Nanobody design against a Flavobacteriales nucleotidyltransferase domain protein

The target is a nucleotidyltransferase domain-containing protein from Flavobacteriales, and the sequence used may cover just one of its domains.

Target sequence: MLKNLIAKDREGFKHLCETHEVASLHAFGSSVAGDFNESSDVDLIVDFKAKDPLRFGELMLALWDKLEGFFGRKVDLLTLRSVKNPVMLSEIDRTKLLVYDGSQAQVLV

Starting nanobody (VHH): QVQLQESGGGLVQPGGSLRLSCAASGSILGVNDVGWYRQDPGKGRELVALIDIDDDPYYAGSVKGRFTISRDNAKNTVYLEMSSLKPEDTAVYYCNAFITLYGGKLRPFWGQGTQVTVSS

The predicted pose of the binder on its target:
Amino acid sequence: MLKNLIAKDREGFKHLCETHEVASLHAFGSSVAGDFNESSDVDLIVDFKAKDPLRFGELMLALWDKLEGFFGRKVDLLTLRSVKNPVMLSEIDRTKLLVYDGSQAQVLV
Amino acid sequence: QVQLQESGGGLVQPGGSLRLSCAASGSILGVNDVGWYRQDPGKGRELVALIDIDDDPYYAGSVKGRFTISRDNAKNTVYLEMSSLKPEDTAVYYCNAFITLYGGKLRPFWGQGTQVTVSS
């Protein structure tokens, strides 16, 4: 389960999100499902506090790299703006789970 | 396999111009945001120009008015036109592209880098 991976270093995950100005981080799809395993990619949706497009782009890449290091596997890191496929949008809406709330600097799983 | 190939770097005198290219190839459905980063030895990479999925360009203050980013979607190629080059623009330039793969997954890719040298 994804929550077990986060629980291995909860404070490190919190610090990683804080230092990358994360406004919210959600898991979705197979990362929330019961068939999540050691070969599964981690599917995440991020929003950042930064509004400047260059800063947003820098944070996106930096966070992506750190999340792959944290989870030890491939991460599919998305924003809602980047998702054009309606089937993907429906899956996200159906399955998404908030794992970090930047307004309170709080890990929720 | 997906590959990004930068080209167009070289040695130029101050005030000169160069055009960098970043061509994406392989099994891709599309190219999303593309950024040009530059790196001095021993430092991190600095994002200097970005073109988003809507073809809107953004520039760092240090290059605004001198660099122009553009995209040719038919060729899956992004360009960086650099003019009025200064010695402080000397760096290895990397393109970073978010690419939609077959299956719908969006992943970032880096090119190998192209050296730009502006000698005074």
């Amino acid at each position: 389960m994804l929550k077990n991976l986060i629980a291995k270093d909860r404070e490190g995950f919190k610090h990683l999100c804080e230092t990358h100005e994360v406004a919210s981080l959600h898991a979705f799809g197979s990362s929330v499902a019961g068939d999540f395993n050691e070969s599964s990619d981690v599917d995440l949706i991020v929003d950042f506090k930064a509004k400047d497009p260059l800063r947003f782009g820098e944070l996106m890449l930096a966070l992506w790299d750190k999340l792959e290091g944290f989870f030890g596997r491939k991460v599919d890191l998305l924003t809602l703006r980047s998702v054009k496929n309606p089937v993907m949008l429906s899956e996200i809406d159906r399955t998404k789970l908030l794992v970090y709330d930047g307004s309170q600097a709080q890990v929720l799983v | 396999q997906v590959q990004l190939q930068e080209s167009g770097g070289g040695l130029v005198q101050p005030g000169g111009s160069l055009r960098l290219s970043c061509a994406a190839s392989g099994s891709i459905l599309g190219v999303n945001d593309v950024g040009w980063y530059r790196q001095d030895p021993g430092k991190g990479r600095e994002l200097v120009a970005l073109i988003d999925i809507d073809d809107d360009p953004y520039y760092a203050g240090s290059v605004k008015g001198r660099f122009t980013i553009s995209r040719d979607n038919a060729k899956n190629t992004v360009y960086l036109e650099m003019s009025s080059l200064k010695p402080e623009d000397t760096a290895v330039y990397y393109c970073n592209a978010f690419i939609t793969l077959y299956g719908g997954k969006l992943r970032p890719f880096w090119g190998q880098g192209t050296q730009v040298t502006v000698s005074s």

The site includes a largely hydrophobic helical face (P53 to W64), a strand (V75 to L78) with the charged loop residues D41 and K74 nearby, and a stretch of helix and loop from R81 to M88. Numbering is sequential along each chain and follows no antibody scheme. Every structure and binding outcome here is a computational prediction, not a measurement. Each candidate makes one swap in the baseline, the best binder so far.

Candidate 1. According to the prediction, F98M makes the binder about equally good at holding the target. In CDR3, F98 rests against the target's M60, L61 and W64. Methionine keeps L61 and W64 but loses M60, while the binder's L47 gains a backbone hydrogen bond to target E58. A flexible hydrophobic chain seems an adequate substitute for the ring. The baseline keeps F98.

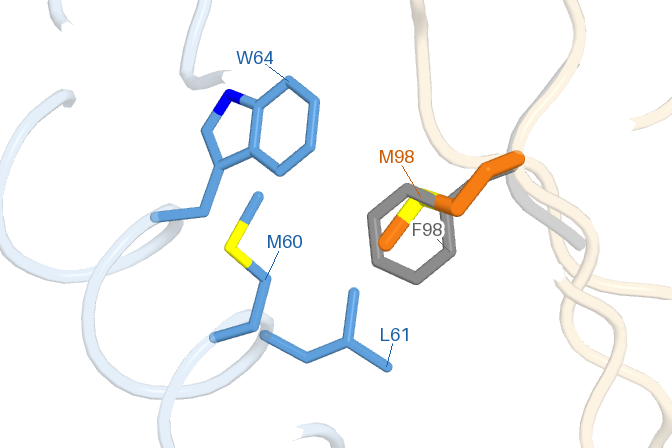
F98M beside target M60, L61 and W64, with the old side chain in gray, the new one in orange and target residues in blue. Here and below, any dashes link polar atoms that lie close in one sampled model; only those that persist from model to model count as bonds in the text.

Candidate 2. If the binder takes on P108A, its engagement with the target will likely be severely impaired. P108, in CDR3, sits against the target's L61 and W64. With alanine, the complex cannot be modelled with confidence, so there are no new contacts to compare. Proline both offers a nonpolar ring and restricts the backbone, and either role could matter. P108 stays.

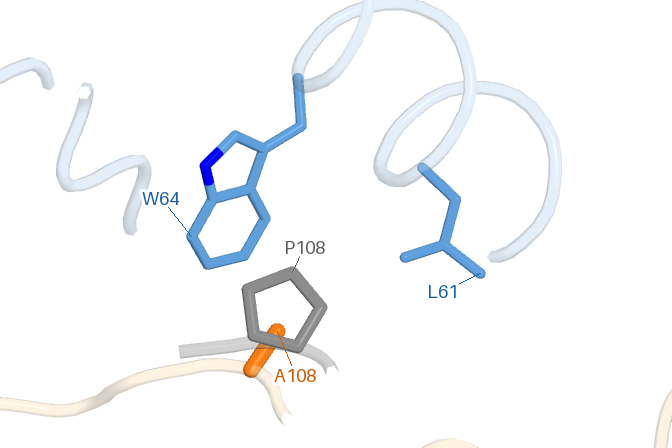
P108A with target L61 and W64.

Candidate 3. With Y58Q in place, the target is predicted to be engaged less well than by the baseline. Tyrosine and glutamine at this CDR2 position both touch the target's P53 and L54. Since the partners are unchanged, the likely cost is in contact quality: a polar amide covers nonpolar side chains less well than an aromatic ring. The swap is dropped.

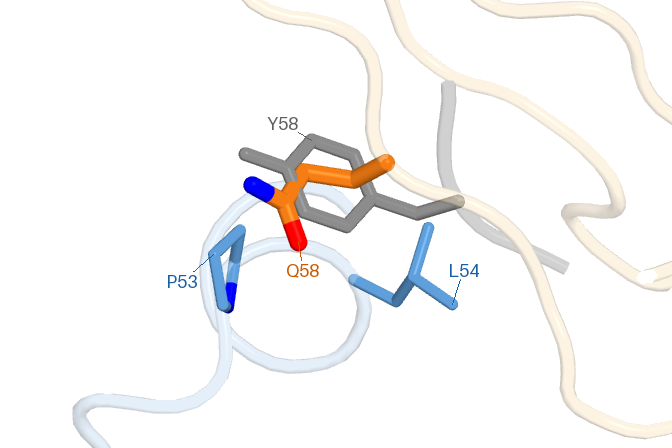
Y58Q with target P53 and L54.

Candidate 4. The prediction has L106M leaving the binder's hold on the target about the same. Leucine at this CDR3 position lies against L78 on the target's strand, whereas methionine contacts the helix residue W64. Trading one hydrophobic contact for another appears to come out even, and the baseline is unchanged.

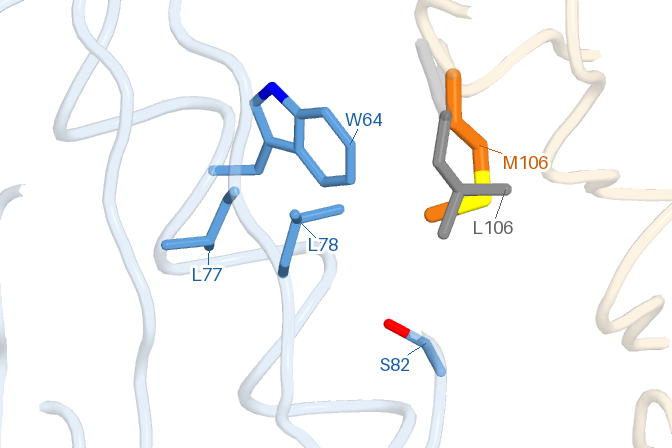
L106M with target W64, L77, L78 and S82.

Candidate 5. If the binder carries L50F, its engagement will likely be impaired. L50, in CDR2, meets the target's P53 and L54. Phenylalanine leaves both for G57, and the binder's F98 loses touch with target W64. The larger ring may fit poorly enough here to shift how the binder sits on the helix. L50 is retained.

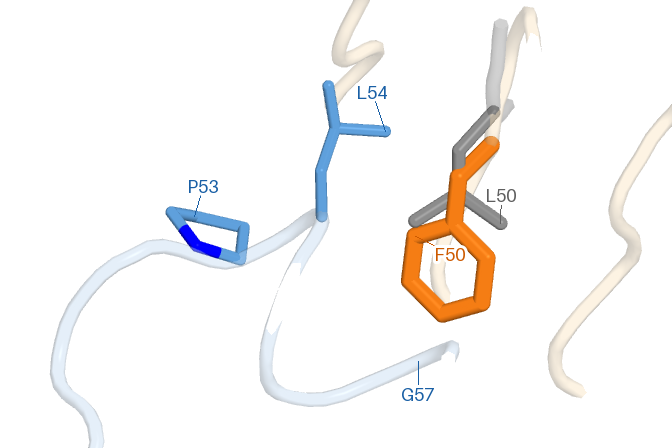
L50F with target P53, L54 and G57.

Candidate 6. With G104N, the target is modelled as better engaged than by the baseline. Glycine in this part of CDR3 only grazes the target's M88, while asparagine settles against it. Binder D52 also gains contact with target R81, and binder R107 with target K74, although the F98 contact with W64 and the salt bridge from binder K105 to target D43 disappear. Having a side chain to lay on M88 plausibly helps, as may the wider rearrangement. This becomes the baseline.

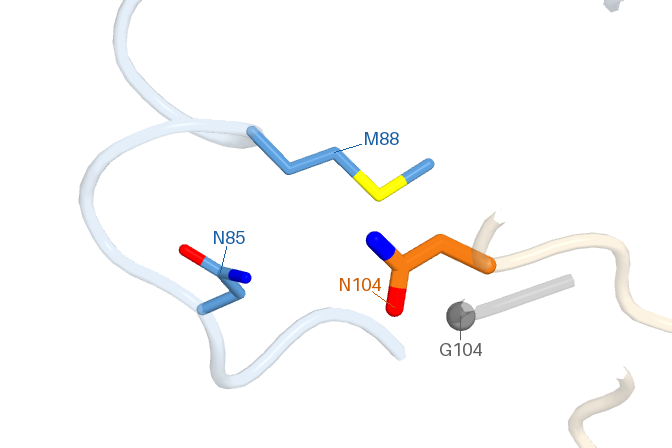
G104N with target N85 and M88.

Candidate 7. According to the prediction, R107F makes the binder far worse at holding the target. R107, in CDR3, forms salt bridges with the target's D41 and D76 and lies against K74, despite their like charges. Phenylalanine yields no reliable model of the complex. A neutral ring cannot pair with the aspartates, which probably outweighs any relief from repulsion by K74. The arginine stays.

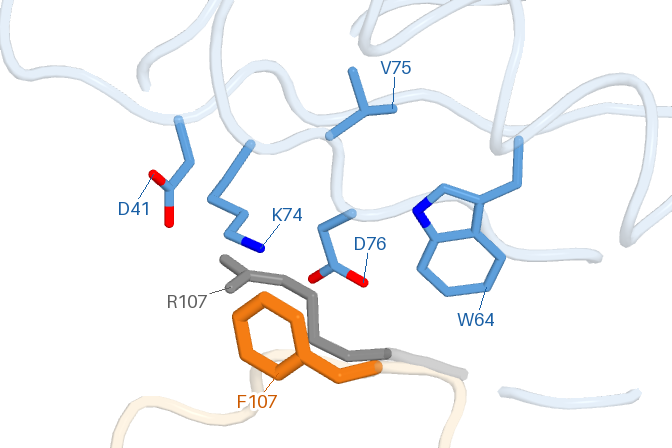
R107F with target D41, W64, K74, V75 and D76.

Candidate 8. Should the binder take on I53L, its engagement is expected to weaken. Both isomers at this CDR2 position contact the target's K84, but with leucine the neighbouring binder residue D52 loses target R81. Isoleucine branches closer to the backbone and may set the local loop shape more favorably. The baseline keeps I53.

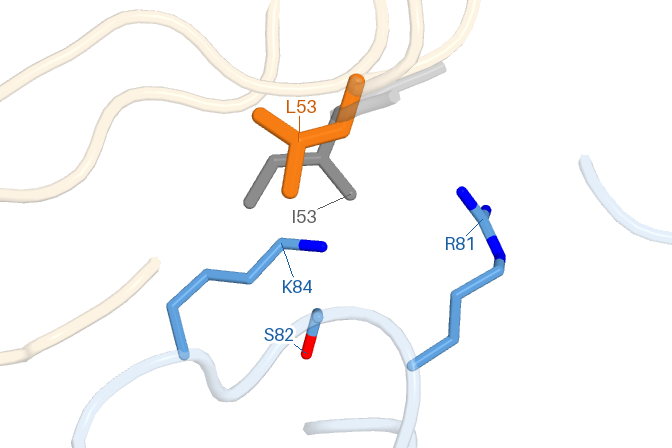
I53L with target R81, S82 and K84.

Candidate 9. With Y59F in place, the target is predicted to be engaged about as well as by the baseline. Either ring at this CDR2 position only brushes the target's L54, so the tyrosine hydroxyl seems to add little. Binder D52 again loses target R81, here without evident cost, which suggests that this loss alone does not explain the I53L result. The swap is not carried forward.

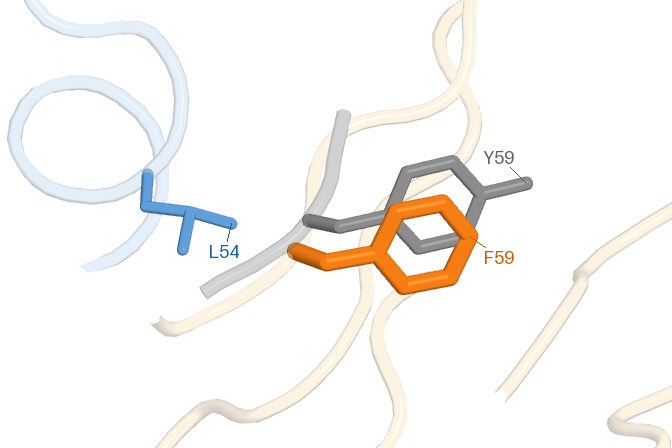
Y59F with target L54.

Candidate 10. By the prediction, F98W makes the binder much better at holding the target. In the current baseline, F98 reaches only the target's M60 and L61. Tryptophan keeps these and extends to W64, while binder L50 picks up target P53. The broad indole probably covers this hydrophobic face more fully than phenylalanine or methionine can. The baseline now carries F98W/G104N.

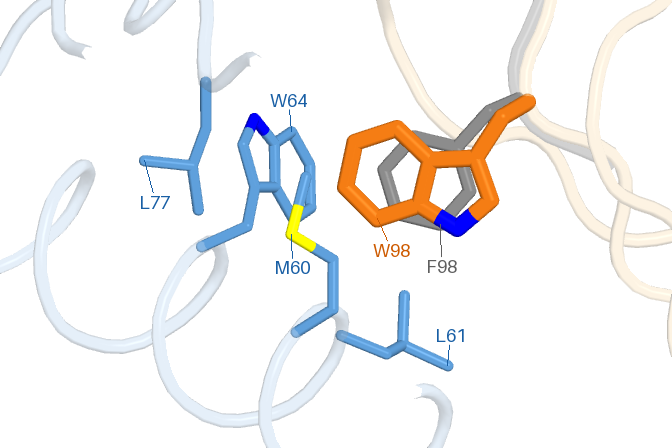
F98W with target M60, L61, W64 and L77.

Candidate 11. If the binder takes on G30R, its engagement will likely be preserved. G30, in CDR1, has no consistent contact with the target, and arginine reaches the target's K84. Both side chains are positively charged, so repulsion may offset whatever their nonpolar stems gain by touching. The baseline keeps glycine.

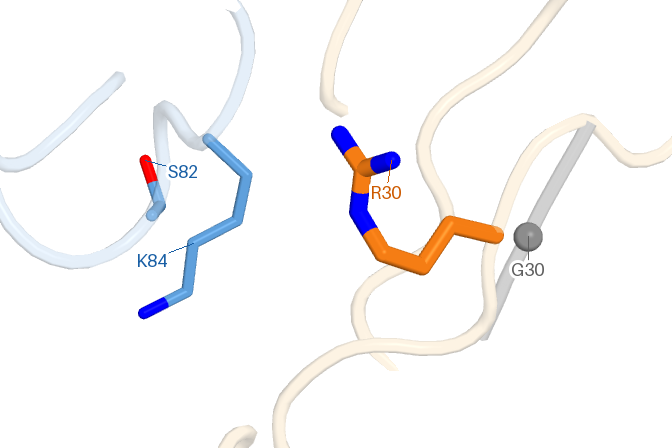
G30R with target S82 and K84.

Candidate 12. With P108I, the target is modelled as engaged far less well than by the baseline. Isoleucine still touches the target's L61 and W64, as proline does. However, binder N96 and W98 both lose L61, and binder L50 loses target P53. Hydrophobicity alone thus seems insufficient: proline's compact shape or backbone constraint probably lets the neighbouring residues seat against the helix. P108 remains.

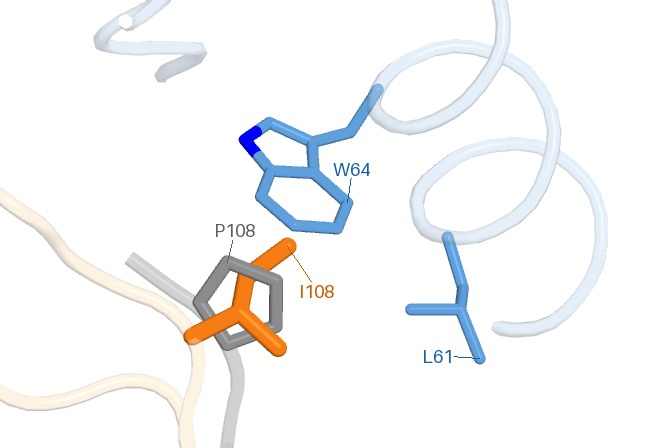
P108I with target L61 and W64.

Candidate 13. According to the prediction, L106F improves the binder's hold on the target. Phenylalanine keeps leucine's contact with target L78, adds S82, and hydrogen-bonds through its backbone to target D76. The binder's N32, in CDR1, also comes to rest on S82. Whereas methionine moved away from L78, the flat ring appears to extend the contact there and settle CDR3 along the strand. The swap joins the baseline, giving F98W/G104N/L106F.

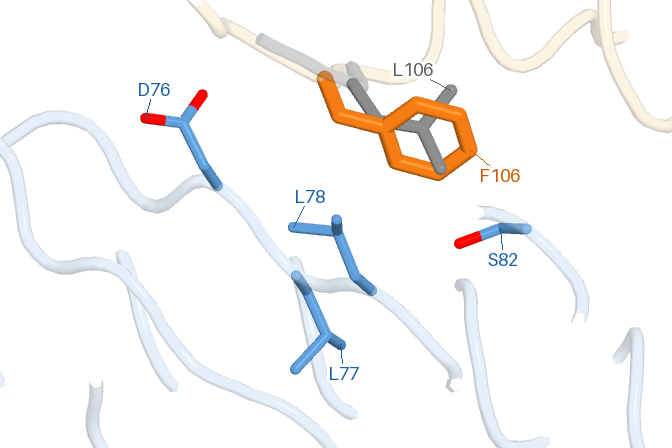
L106F with target D76, L77, L78 and S82.

Candidate 14. If the binder carries Y59V, its engagement is expected to stay much as it is. Valine, like tyrosine, makes only glancing contact with the target's L54. Elsewhere, binder D56 gains a salt bridge to target R81, and binder L50 loses L54. Together with Y59F, this suggests that position 59 is too peripheral for side-chain size to matter much. Y59 stays.

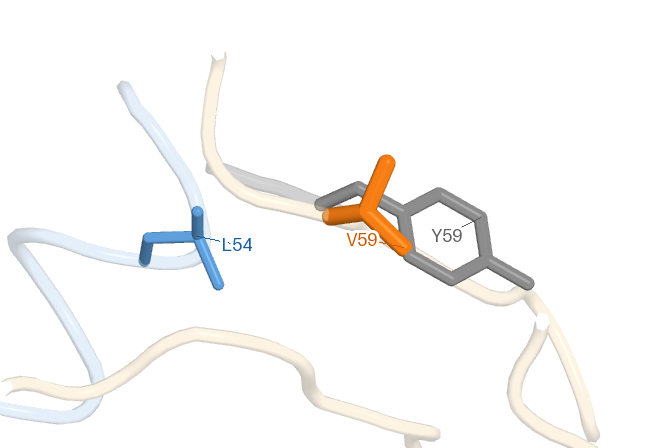
Y59V with target L54.

Candidate 15. With P108D in place, predicted engagement falls far below that of the baseline. Proline's contacts with the target's L61 and W64 give way to a complex that cannot be placed with confidence. Aspartate would bring a charge to a nonpolar surface, but alanine and isoleucine also fare badly, so losing proline itself is the likelier common cause. The swap is dropped.

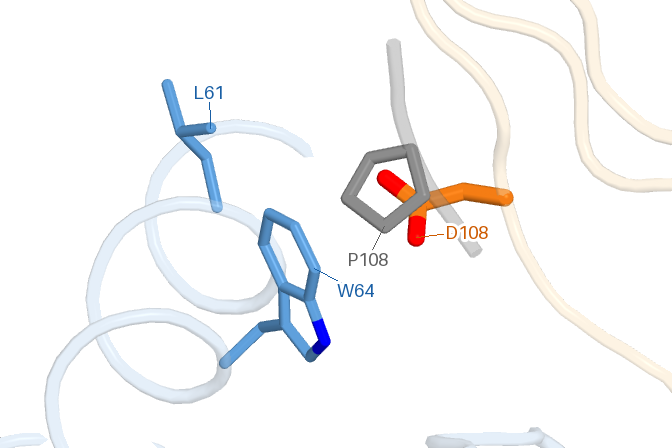
P108D with target L61 and W64.

Candidate 16. The prediction finds that N104D makes the binder no better or worse at holding the target, or nearly so. Aspartate lies against the target's M88 just as asparagine does, though binder N32 loses target S82. The two residues are similar in shape, which suggests that occupying this spot matters more than charge. The baseline keeps N104.

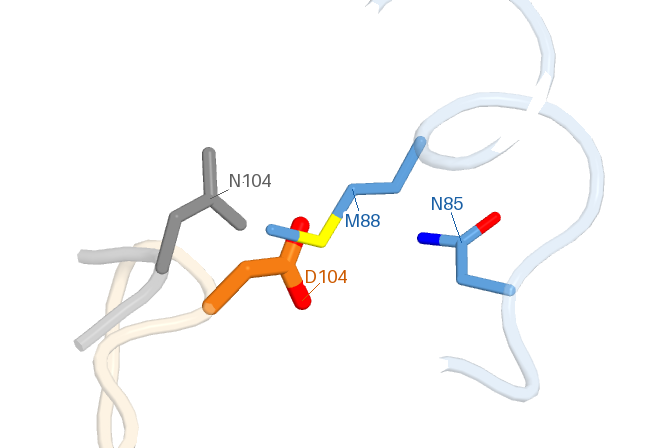
N104D with target N85 and M88.

Candidate 17. If the binder takes on R107G, its engagement will likely be greatly impaired. Glycine removes the side chain that bridges to the target's D41 and D76 and leans on K74, and no dependable bound arrangement emerges. Since a bulky neutral residue and a minimal one give the same result, the lost charge pairing is the simplest explanation. R107 is retained.

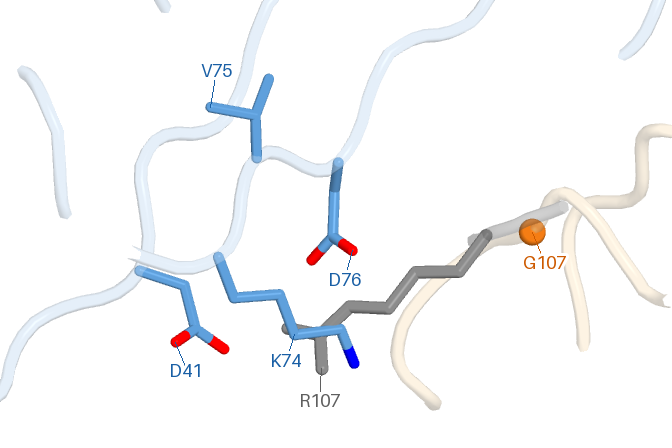
R107G with target D41, K74, V75 and D76.

Candidate 18. With N96V, the target is predicted to be engaged about as well as by the baseline. Both residues at this CDR3 position contact the target's L61. In the binder's framework, Y37 gains a hydrogen bond to the backbone of target G57, and W110 shifts from L61 to W64, while binder L50 loses target L54. These changes appear to balance, even though valine is the more natural partner for leucine. The baseline keeps N96.

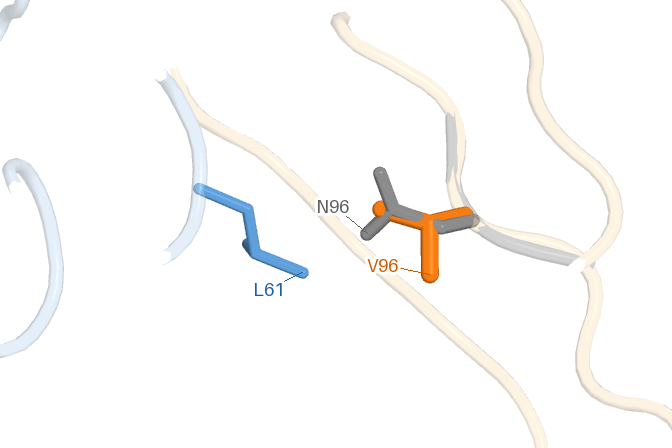
N96V with target L61.

The best design overall is F98W/G104N/L106F, with every retained swap in CDR3. It is predicted to bind far better than the starting nanobody, and its interface is modelled with confidence.

Final sequence: QVQLQESGGGLVQPGGSLRLSCAASGSILGVNDVGWYRQDPGKGRELVALIDIDDDPYYAGSVKGRFTISRDNAKNTVYLEMSSLKPEDTAVYYCNAWITLYGNKFRPFWGQGTQVTVSS

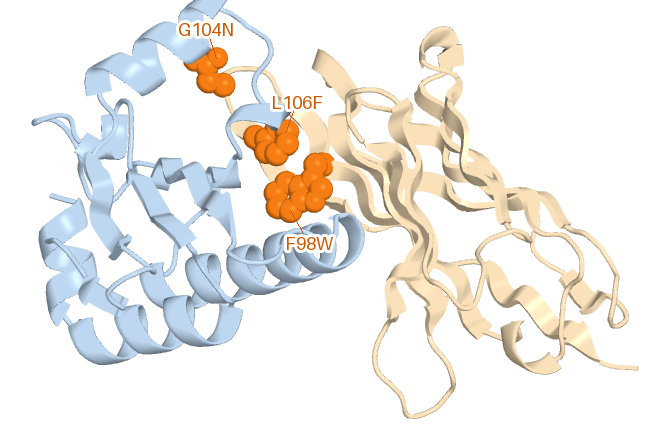
The whole final complex, with the target in pale blue, the binder in pale orange and the side chains that differ from the start as orange spheres.

For this target, the predictions favor close nonpolar coverage of the helix, paired with a positive charge at the acidic patch. In the binder, that means tryptophan at 98 across target M60, L61 and W64, proline at 108 against L61 and W64, and arginine at 107 facing D41 and D76. They also favor phenylalanine at 106, over target L78 and S82, and a small side chain such as asparagine or aspartate at 104, against M88. In CDR2, they favor keeping L50 and the aromatic Y58 on target P53 and L54, and I53 beside K84. The final model adds support from binder D52, D54 and K105, which pair with target charges, and from framework Y37, L47 and W110 on the helix, though none of these is varied.

Binder positions 30, 59 and 96 accept the swaps tried without predicted gain. The predictions argue most strongly against replacing P108 or R107, and also against a bulky ring at 50, a polar amide at 58 and leucine at 53.